Scientist: The target is the SecY-interacting protein of Gammaproteobacteria, with this sequence: MPGQFHQQFTEFVESYQKQHPTLLSWVDPEHHSPCQYGEVLDGEVHWRPVKAVPTLDLAKTQHALELEFPEQLTEFYTSYFGGGLKVQHERGELELLMSWHQADFERLQQNIIAHILMKRRLKQRETVFIAATDHDDYLISVLVATGEVYLEKVGMEVKDLLAPDLATFLQQLSF

The starting minibinder is: DIERFLDEVLSPEERRKLERKVEVLYERSRELNGGPRSGLNLIYAPVETKKGNPVLVVVVEQKDGELKAIFAAELDPN

Modelled complex:
């Protein structure tokens, strides 16, 4: 049964889609995305978000890391296929990450693992990124132990708290 | 300064090894995805050293396609 955040995120994505009826992303010539439609022009294709439950899950990643992720984080990454959501925050522009297709989700999991292993090797608390920012060495992340959302500088212990959880963080965004 | 740190902890040969490793990882990422993807384009490149602990370098692909090191540190052996 999808959790409460899943419903909130569904409403968020549906609102985004209404506000942005024309979305473009780069096509992956090796793997078709369930999101893409229409003709490919100059390497780009139109897309729409597509629900991914129950196709995507993070069980392998959690098992490999011996961690349990906050439910909101799991629901964020497993609810949809998509090309990413470009949104505004009072602190700057950001792009919420989504998986374009199954192969991209596998790559995402590898990158999540690499990031957490880096944090462990640096003796820092474990985080999972959820968004790129308009600064190339800053990302938005979720602290695994608490579900808190931080502005994280790559390689540094998190300290700049943005929200107590992902549900609250979404309420701070506009598009 | 990341470049200063890398010069201090890596020999010139190890610096060249890092650069080749980043190129390989970058090209492999592009092959798997068919090109740049929106979102986070980070490359995590551990480099073994003769002097001691491995060095981790994190590299980002900038919008113009240039690769930029954004973090570097020695890692404790686990």

Colleague: Every structure and binding outcome here is a prediction drawn from computer-modelled interfaces, not a measurement.

Scientist: With the starting design as the baseline, what does p.Ile70Lys do in the binder's third strand?

Colleague: It makes the binder far less likely to bind, by the model. Ile70 rests against the target's Asp137 and Val154, whereas the lysine variant has no reliable placement. A positive charge might seem suited to an aspartate neighbour, but the branched hydrocarbon against Val154 probably matters more.

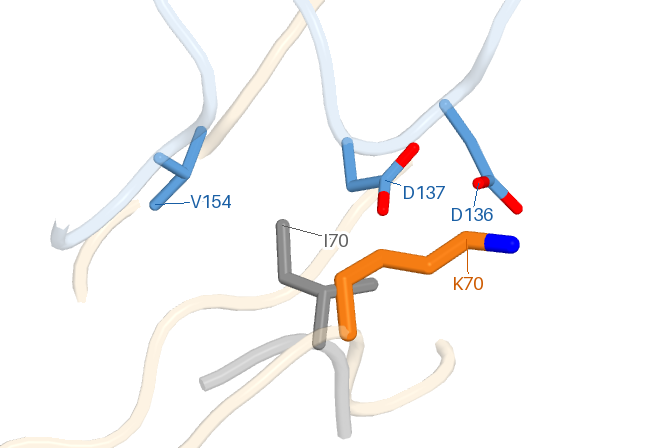
The p.Ile70Lys variant is laid onto the baseline pose by target Asp136, Asp137 and Val154, with the old side chain gray, the new one orange and target residues blue. Throughout, dashed lines are the polar contacts of just the one model drawn; the text counts only contacts that most of the models share.

Scientist: What about p.Glu74Pro, further along that strand?

Colleague: That is a predicted loss. Glu74 has no consistent contact with the target, yet with proline the docking becomes uncertain. Contacts don't explain this, though proline lacks a backbone amide hydrogen and may disturb the strand itself.

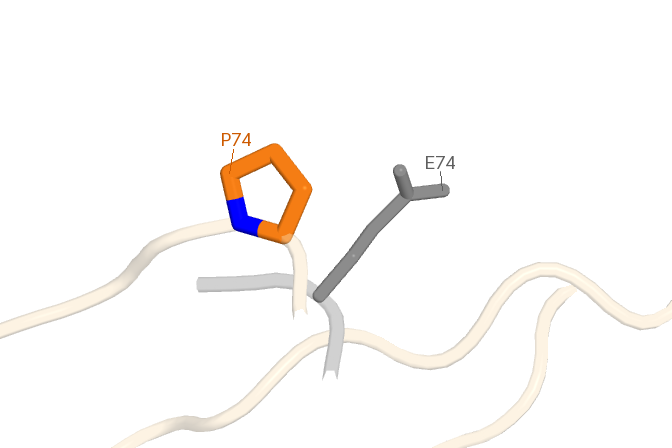
The p.Glu74Pro edit is shown with no target residue near enough to draw.

Scientist: How does p.Val58Tyr fare in the second strand?

Colleague: By the model, this variant is less likely to bind. The binder's Val58 meets the target's Val154, a pairing of small nonpolar side chains, and with tyrosine no dependable complex emerges. The large ring and its hydroxyl may fit poorly at a spot suited to compact hydrocarbon.

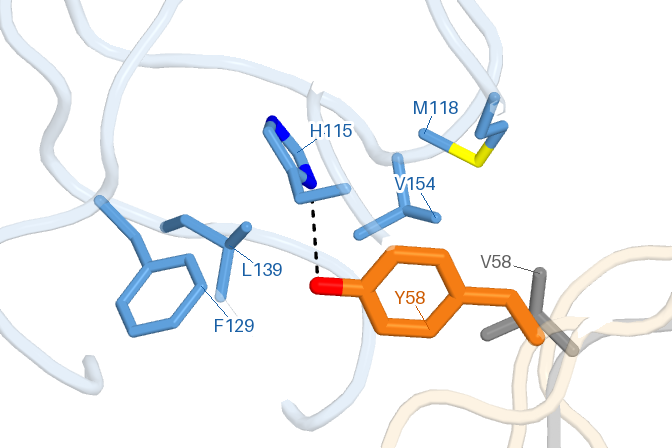
Target His115, Met118, Phe129, Leu139 and Val154 are drawn around p.Val58Tyr.

Scientist: And p.Phe71Val, back in the third strand?

Colleague: It brings a large predicted loss. Phe71 lies against the target's Leu122, Val154 and Gly155, while the valine variant cannot be placed with confidence. Valine is still hydrophobic, so the patch seems to need the reach and broad nonpolar face of the ring.

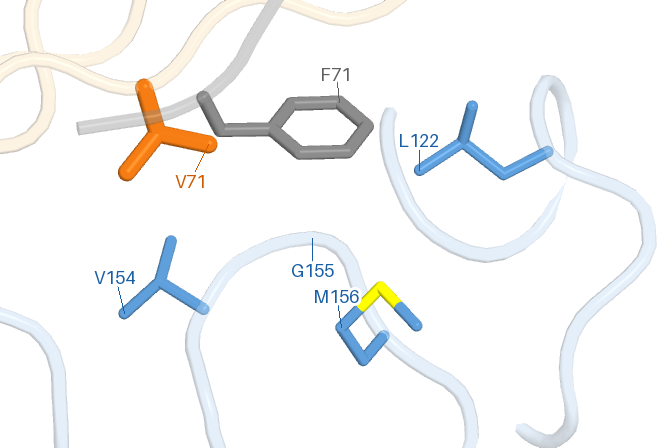
The p.Phe71Val edit appears beside target Leu122, Val154, Gly155 and Met156.

Scientist: What happens with p.Tyr44Thr in the first strand?

Colleague: Binding becomes less likely, by the model. Tyr44 sits against Ala114, His115 and Met118 on a target helix and hydrogen-bonds to that histidine. With threonine, the binder's position is unresolved. Threonine keeps a hydroxyl, but is probably too short to reproduce either the bond or the packing.

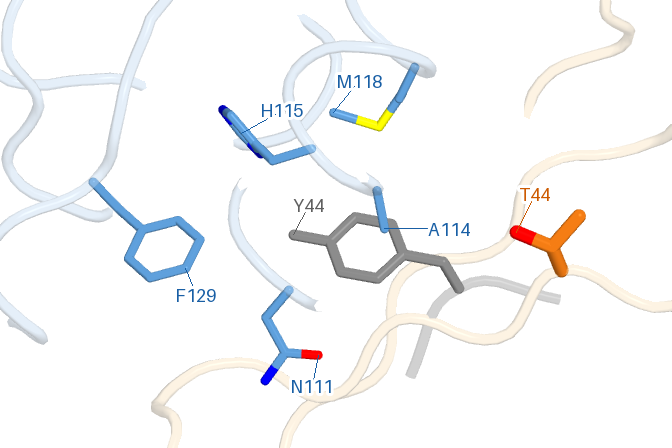
The p.Tyr44Thr variant is overlaid on the baseline pose near target Ala114, His115 and Met118.

Scientist: Returning to binder position 70, what does p.Ile70Pro give?

Colleague: A large loss is predicted. Isoleucine's contacts with target Asp137 and Val154 give way to an uncertain arrangement. Proline is largely nonpolar, but its ring folds back onto the backbone, so it may both miss isoleucine's packing and distort the strand.

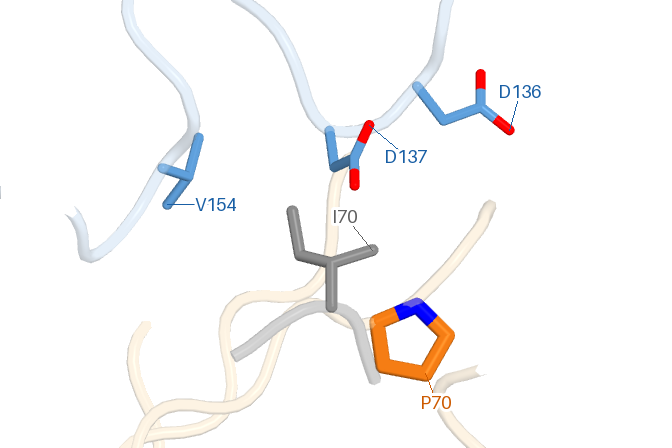
Target Asp136, Asp137 and Val154 are shown with p.Ile70Pro.

Scientist: How about p.Leu75Asp, in the loop after the third strand?

Colleague: The model makes it less likely to bind. Leu75 leans on the target's Arg121 and Leu122, and the aspartate variant finds no convincing fit. Aspartate could in principle pair with arginine, but leucine probably does better by covering the hydrocarbon portions of those residues.

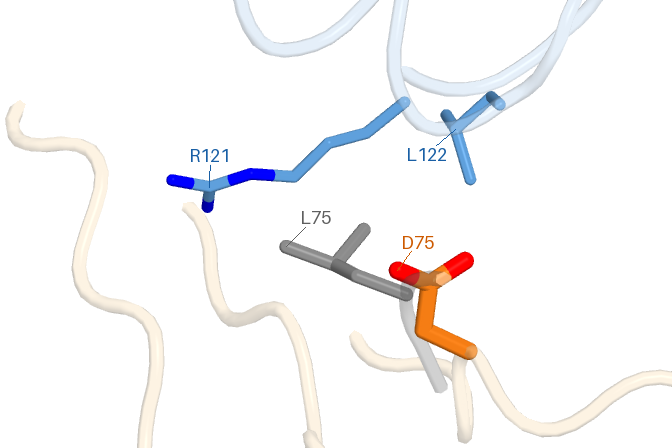
The p.Leu75Asp edit is shown next to target Arg121 and Leu122.

Scientist: What does p.Phe71Arg do?

Colleague: It comes out as a predicted loss. The ring that covers target Leu122, Val154 and Gly155 is gone, and the modelled complex is unreliable. Arginine has length and valine has nonpolar character, but this site appears to want both, as phenylalanine provides.

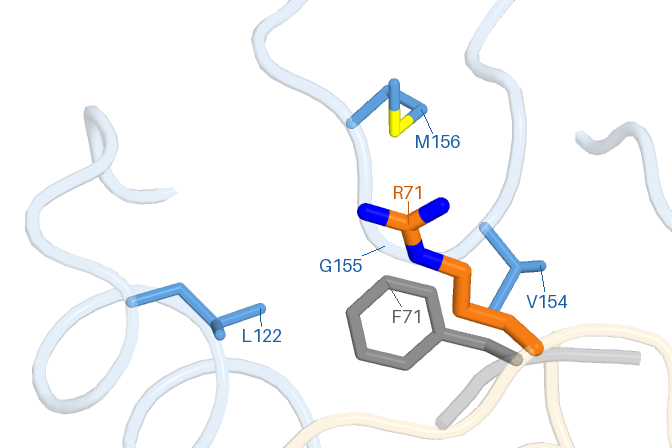
The p.Phe71Arg variant is superimposed on the baseline pose by target Leu122, Val154, Gly155 and Met156.

Scientist: And p.Val58Asp?

Colleague: That variant is much less likely to bind, by the model. Where valine touches the target's Val154, aspartate leaves no trustworthy contacts to read. Burying a charge against hydrocarbon is generally costly. Together with the tyrosine result, this suggests a preference for a small, nonpolar side chain.

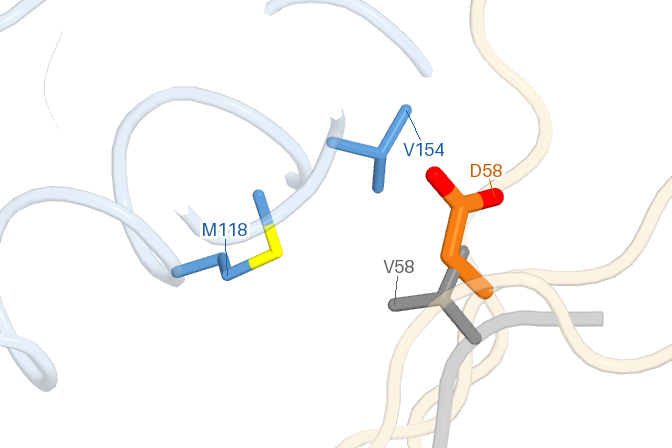
The p.Val58Asp variant is laid over the baseline pose with target Met118 and Val154.

Scientist: What comes of p.Asp76His, in the binder's closing loop?

Colleague: Predicted binding is essentially unchanged, so the starting design remains the baseline. Asp76 rests against the target's Lys123, which histidine only grazes. Elsewhere, the binder's Ser29 gains a hydrogen bond to target Arg107. These changes may offset each other, or this side chain may simply contribute little.

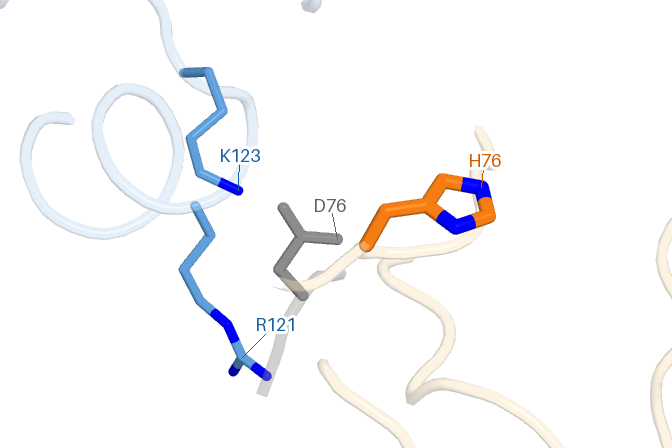
Target Arg121 and Lys123 are drawn alongside p.Asp76His.

Scientist: How does p.Lys68Gly turn out in the third strand?

Colleague: The predicted loss is large. Lys68 forms a salt bridge with the target's Asp136, and with glycine the binder has no well-defined position. Glycine removes the charge and also loosens the backbone, so both lost pairing and a less stable strand could contribute.

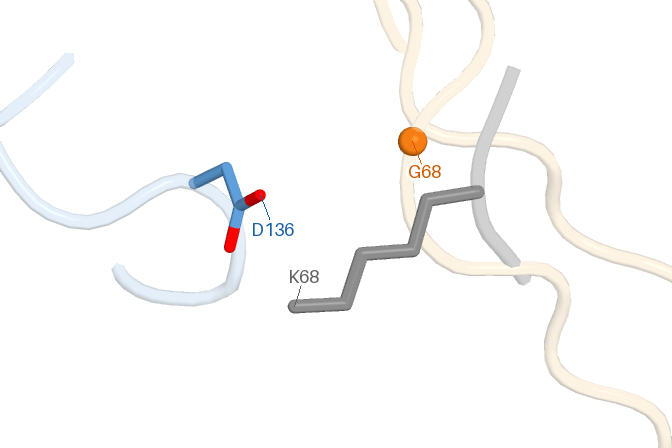
The p.Lys68Gly variant is overlaid on the baseline pose beside target Asp136.

Scientist: What about p.Ile70Arg?

Colleague: By the model, it is far less likely to bind. Isoleucine's packing against target Asp137 and Val154 is again replaced by doubtful docking. Lysine, proline and arginine all lose heavily here, which points to a need for a branched, nonpolar residue that suits a strand, despite the acidic neighbours.

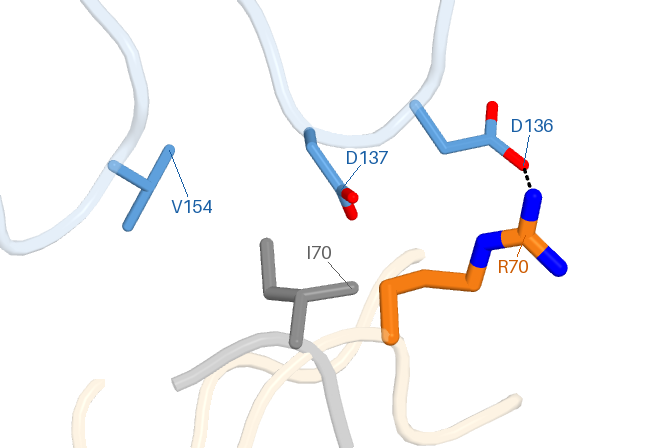
The p.Ile70Arg edit appears with target Asp136, Asp137 and Val154.

Scientist: And p.Val60Arg, in the second strand?

Colleague: That is a predicted gain, and the variant becomes the baseline. Val60 simply touches the target's Asp136. Arginine keeps that contact and adds a hydrogen bond to the aspartate's backbone, although the binder's Gln62 loses its own bond to Asp136. A long, positive hydrogen-bond donor plausibly suits this acidic loop better than valine does.

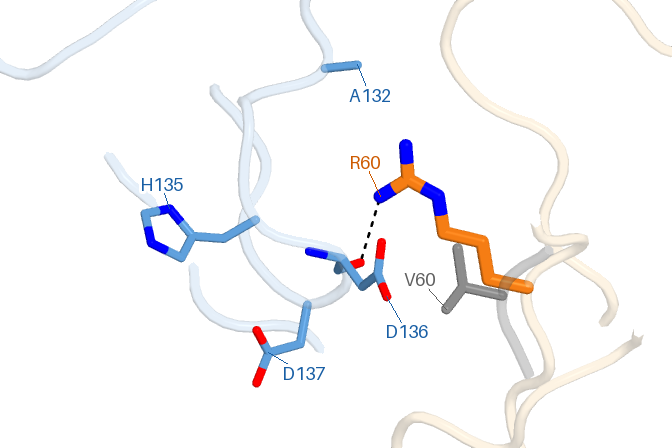
Target Ala132, His135, Asp136 and Asp137 are drawn around p.Val60Arg.

Scientist: On that baseline, what does p.Asn33Ala do in the second helix?

Colleague: The variant is much more likely to bind, by the model, and the edit is carried forward with Arg60. Asn33 lies against the target's Arg107, and so does alanine. The difference is next door: the binder's Leu32 now touches target Ala103 and Arg107 and makes a backbone-to-backbone hydrogen bond with target Asp104. Alanine is small and favors helices, so it may let this helix settle closer to the target.

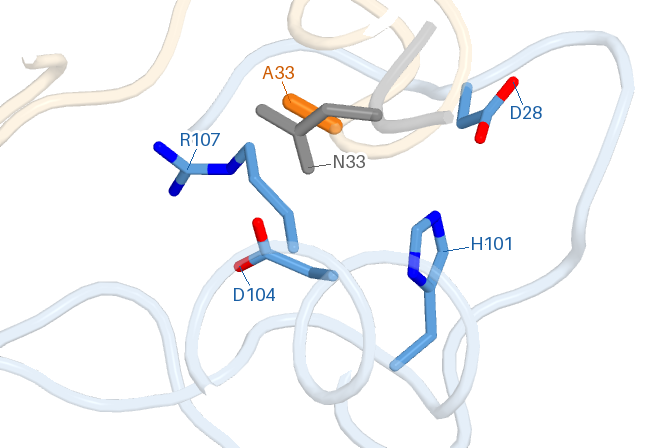
The p.Asn33Ala edit is shown among target Asp28, His101, Asp104 and Arg107.

Scientist: With both edits in place, what about p.Gly35Pro, in the loop after that helix?

Colleague: The model predicts a gain, making this the new baseline. Gly35 has no lasting target contact, whereas proline rests against the target's Trp26. The binder's Ser29 gains hydrogen bonds to target Arg107, and its Ala33 reaches target Ala103. In exchange, binder Leu32 loses its contacts with Ala103 and Asp104, and binder Pro36 no longer touches Trp26. Proline may stiffen the loop while offering its ring to the tryptophan, though with so many shifts the cause is uncertain.

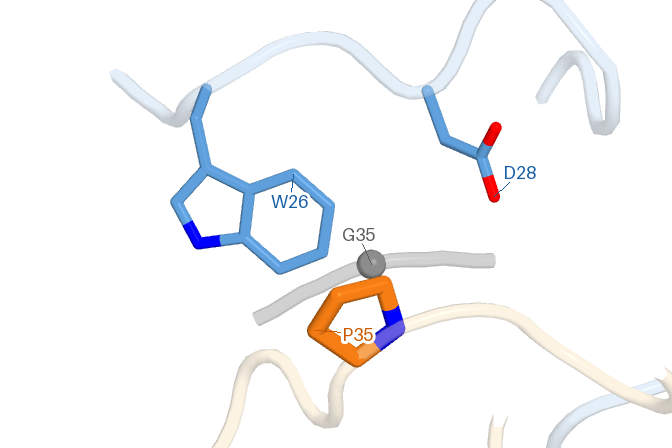
Target Trp26 and Asp28 are shown beside p.Gly35Pro.

Scientist: Which design is best overall?

Colleague: The one carrying p.Val60Arg, p.Asn33Ala and p.Gly35Pro. By the model, it is far more likely to bind than the start, and its interface is predicted with confidence. Its sequence is: DIERFLDEVLSPEERRKLERKVEVLYERSRELAGPPRSGLNLIYAPVETKKGNPVLVVVREQKDGELKAIFAAELDPN

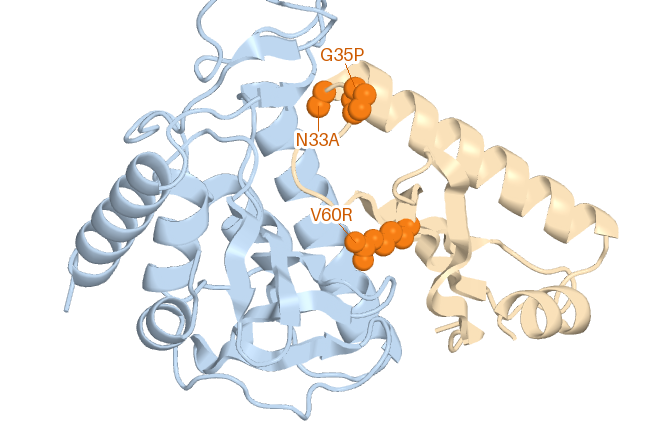
The whole final complex shows the target in pale blue and the binder in pale orange, with side chains that differ from the start as orange spheres.

Scientist: So what does this target want from a binder?

Colleague: The predictions favor a well-fitted nonpolar surface against the target's Met118, Leu122 and Val154. On the binder, that means a broad ring at Phe71, branched hydrocarbon at Val58 and Ile70, and leucine at position 75 beside target Arg121. Binder Tyr44 adds a ring that can also hydrogen-bond to target His115. The binder's Leu40 and Leu56 extend the modelled packing, though no variant tests them.

At the target's acidic loop, the predictions favor precisely placed positive side chains: binder Lys68 pairs with Asp136, and binder Arg60 bonds to the backbone of His135 and Asp136. Near target Arg107 and Trp26, they favor a small, helix-friendly alanine at binder position 33 and a rigid proline at 35. Binder position 76 accepts aspartate or histidine about equally.

They disfavor the charges tried at binder positions 58, 70, 71 and 75, even where an opposite charge lies nearby. They also argue against shrinking the rings at 44 and 71, adding a bulky ring at 58, and putting glycine at 68 or proline at 70 or 74 in the third strand.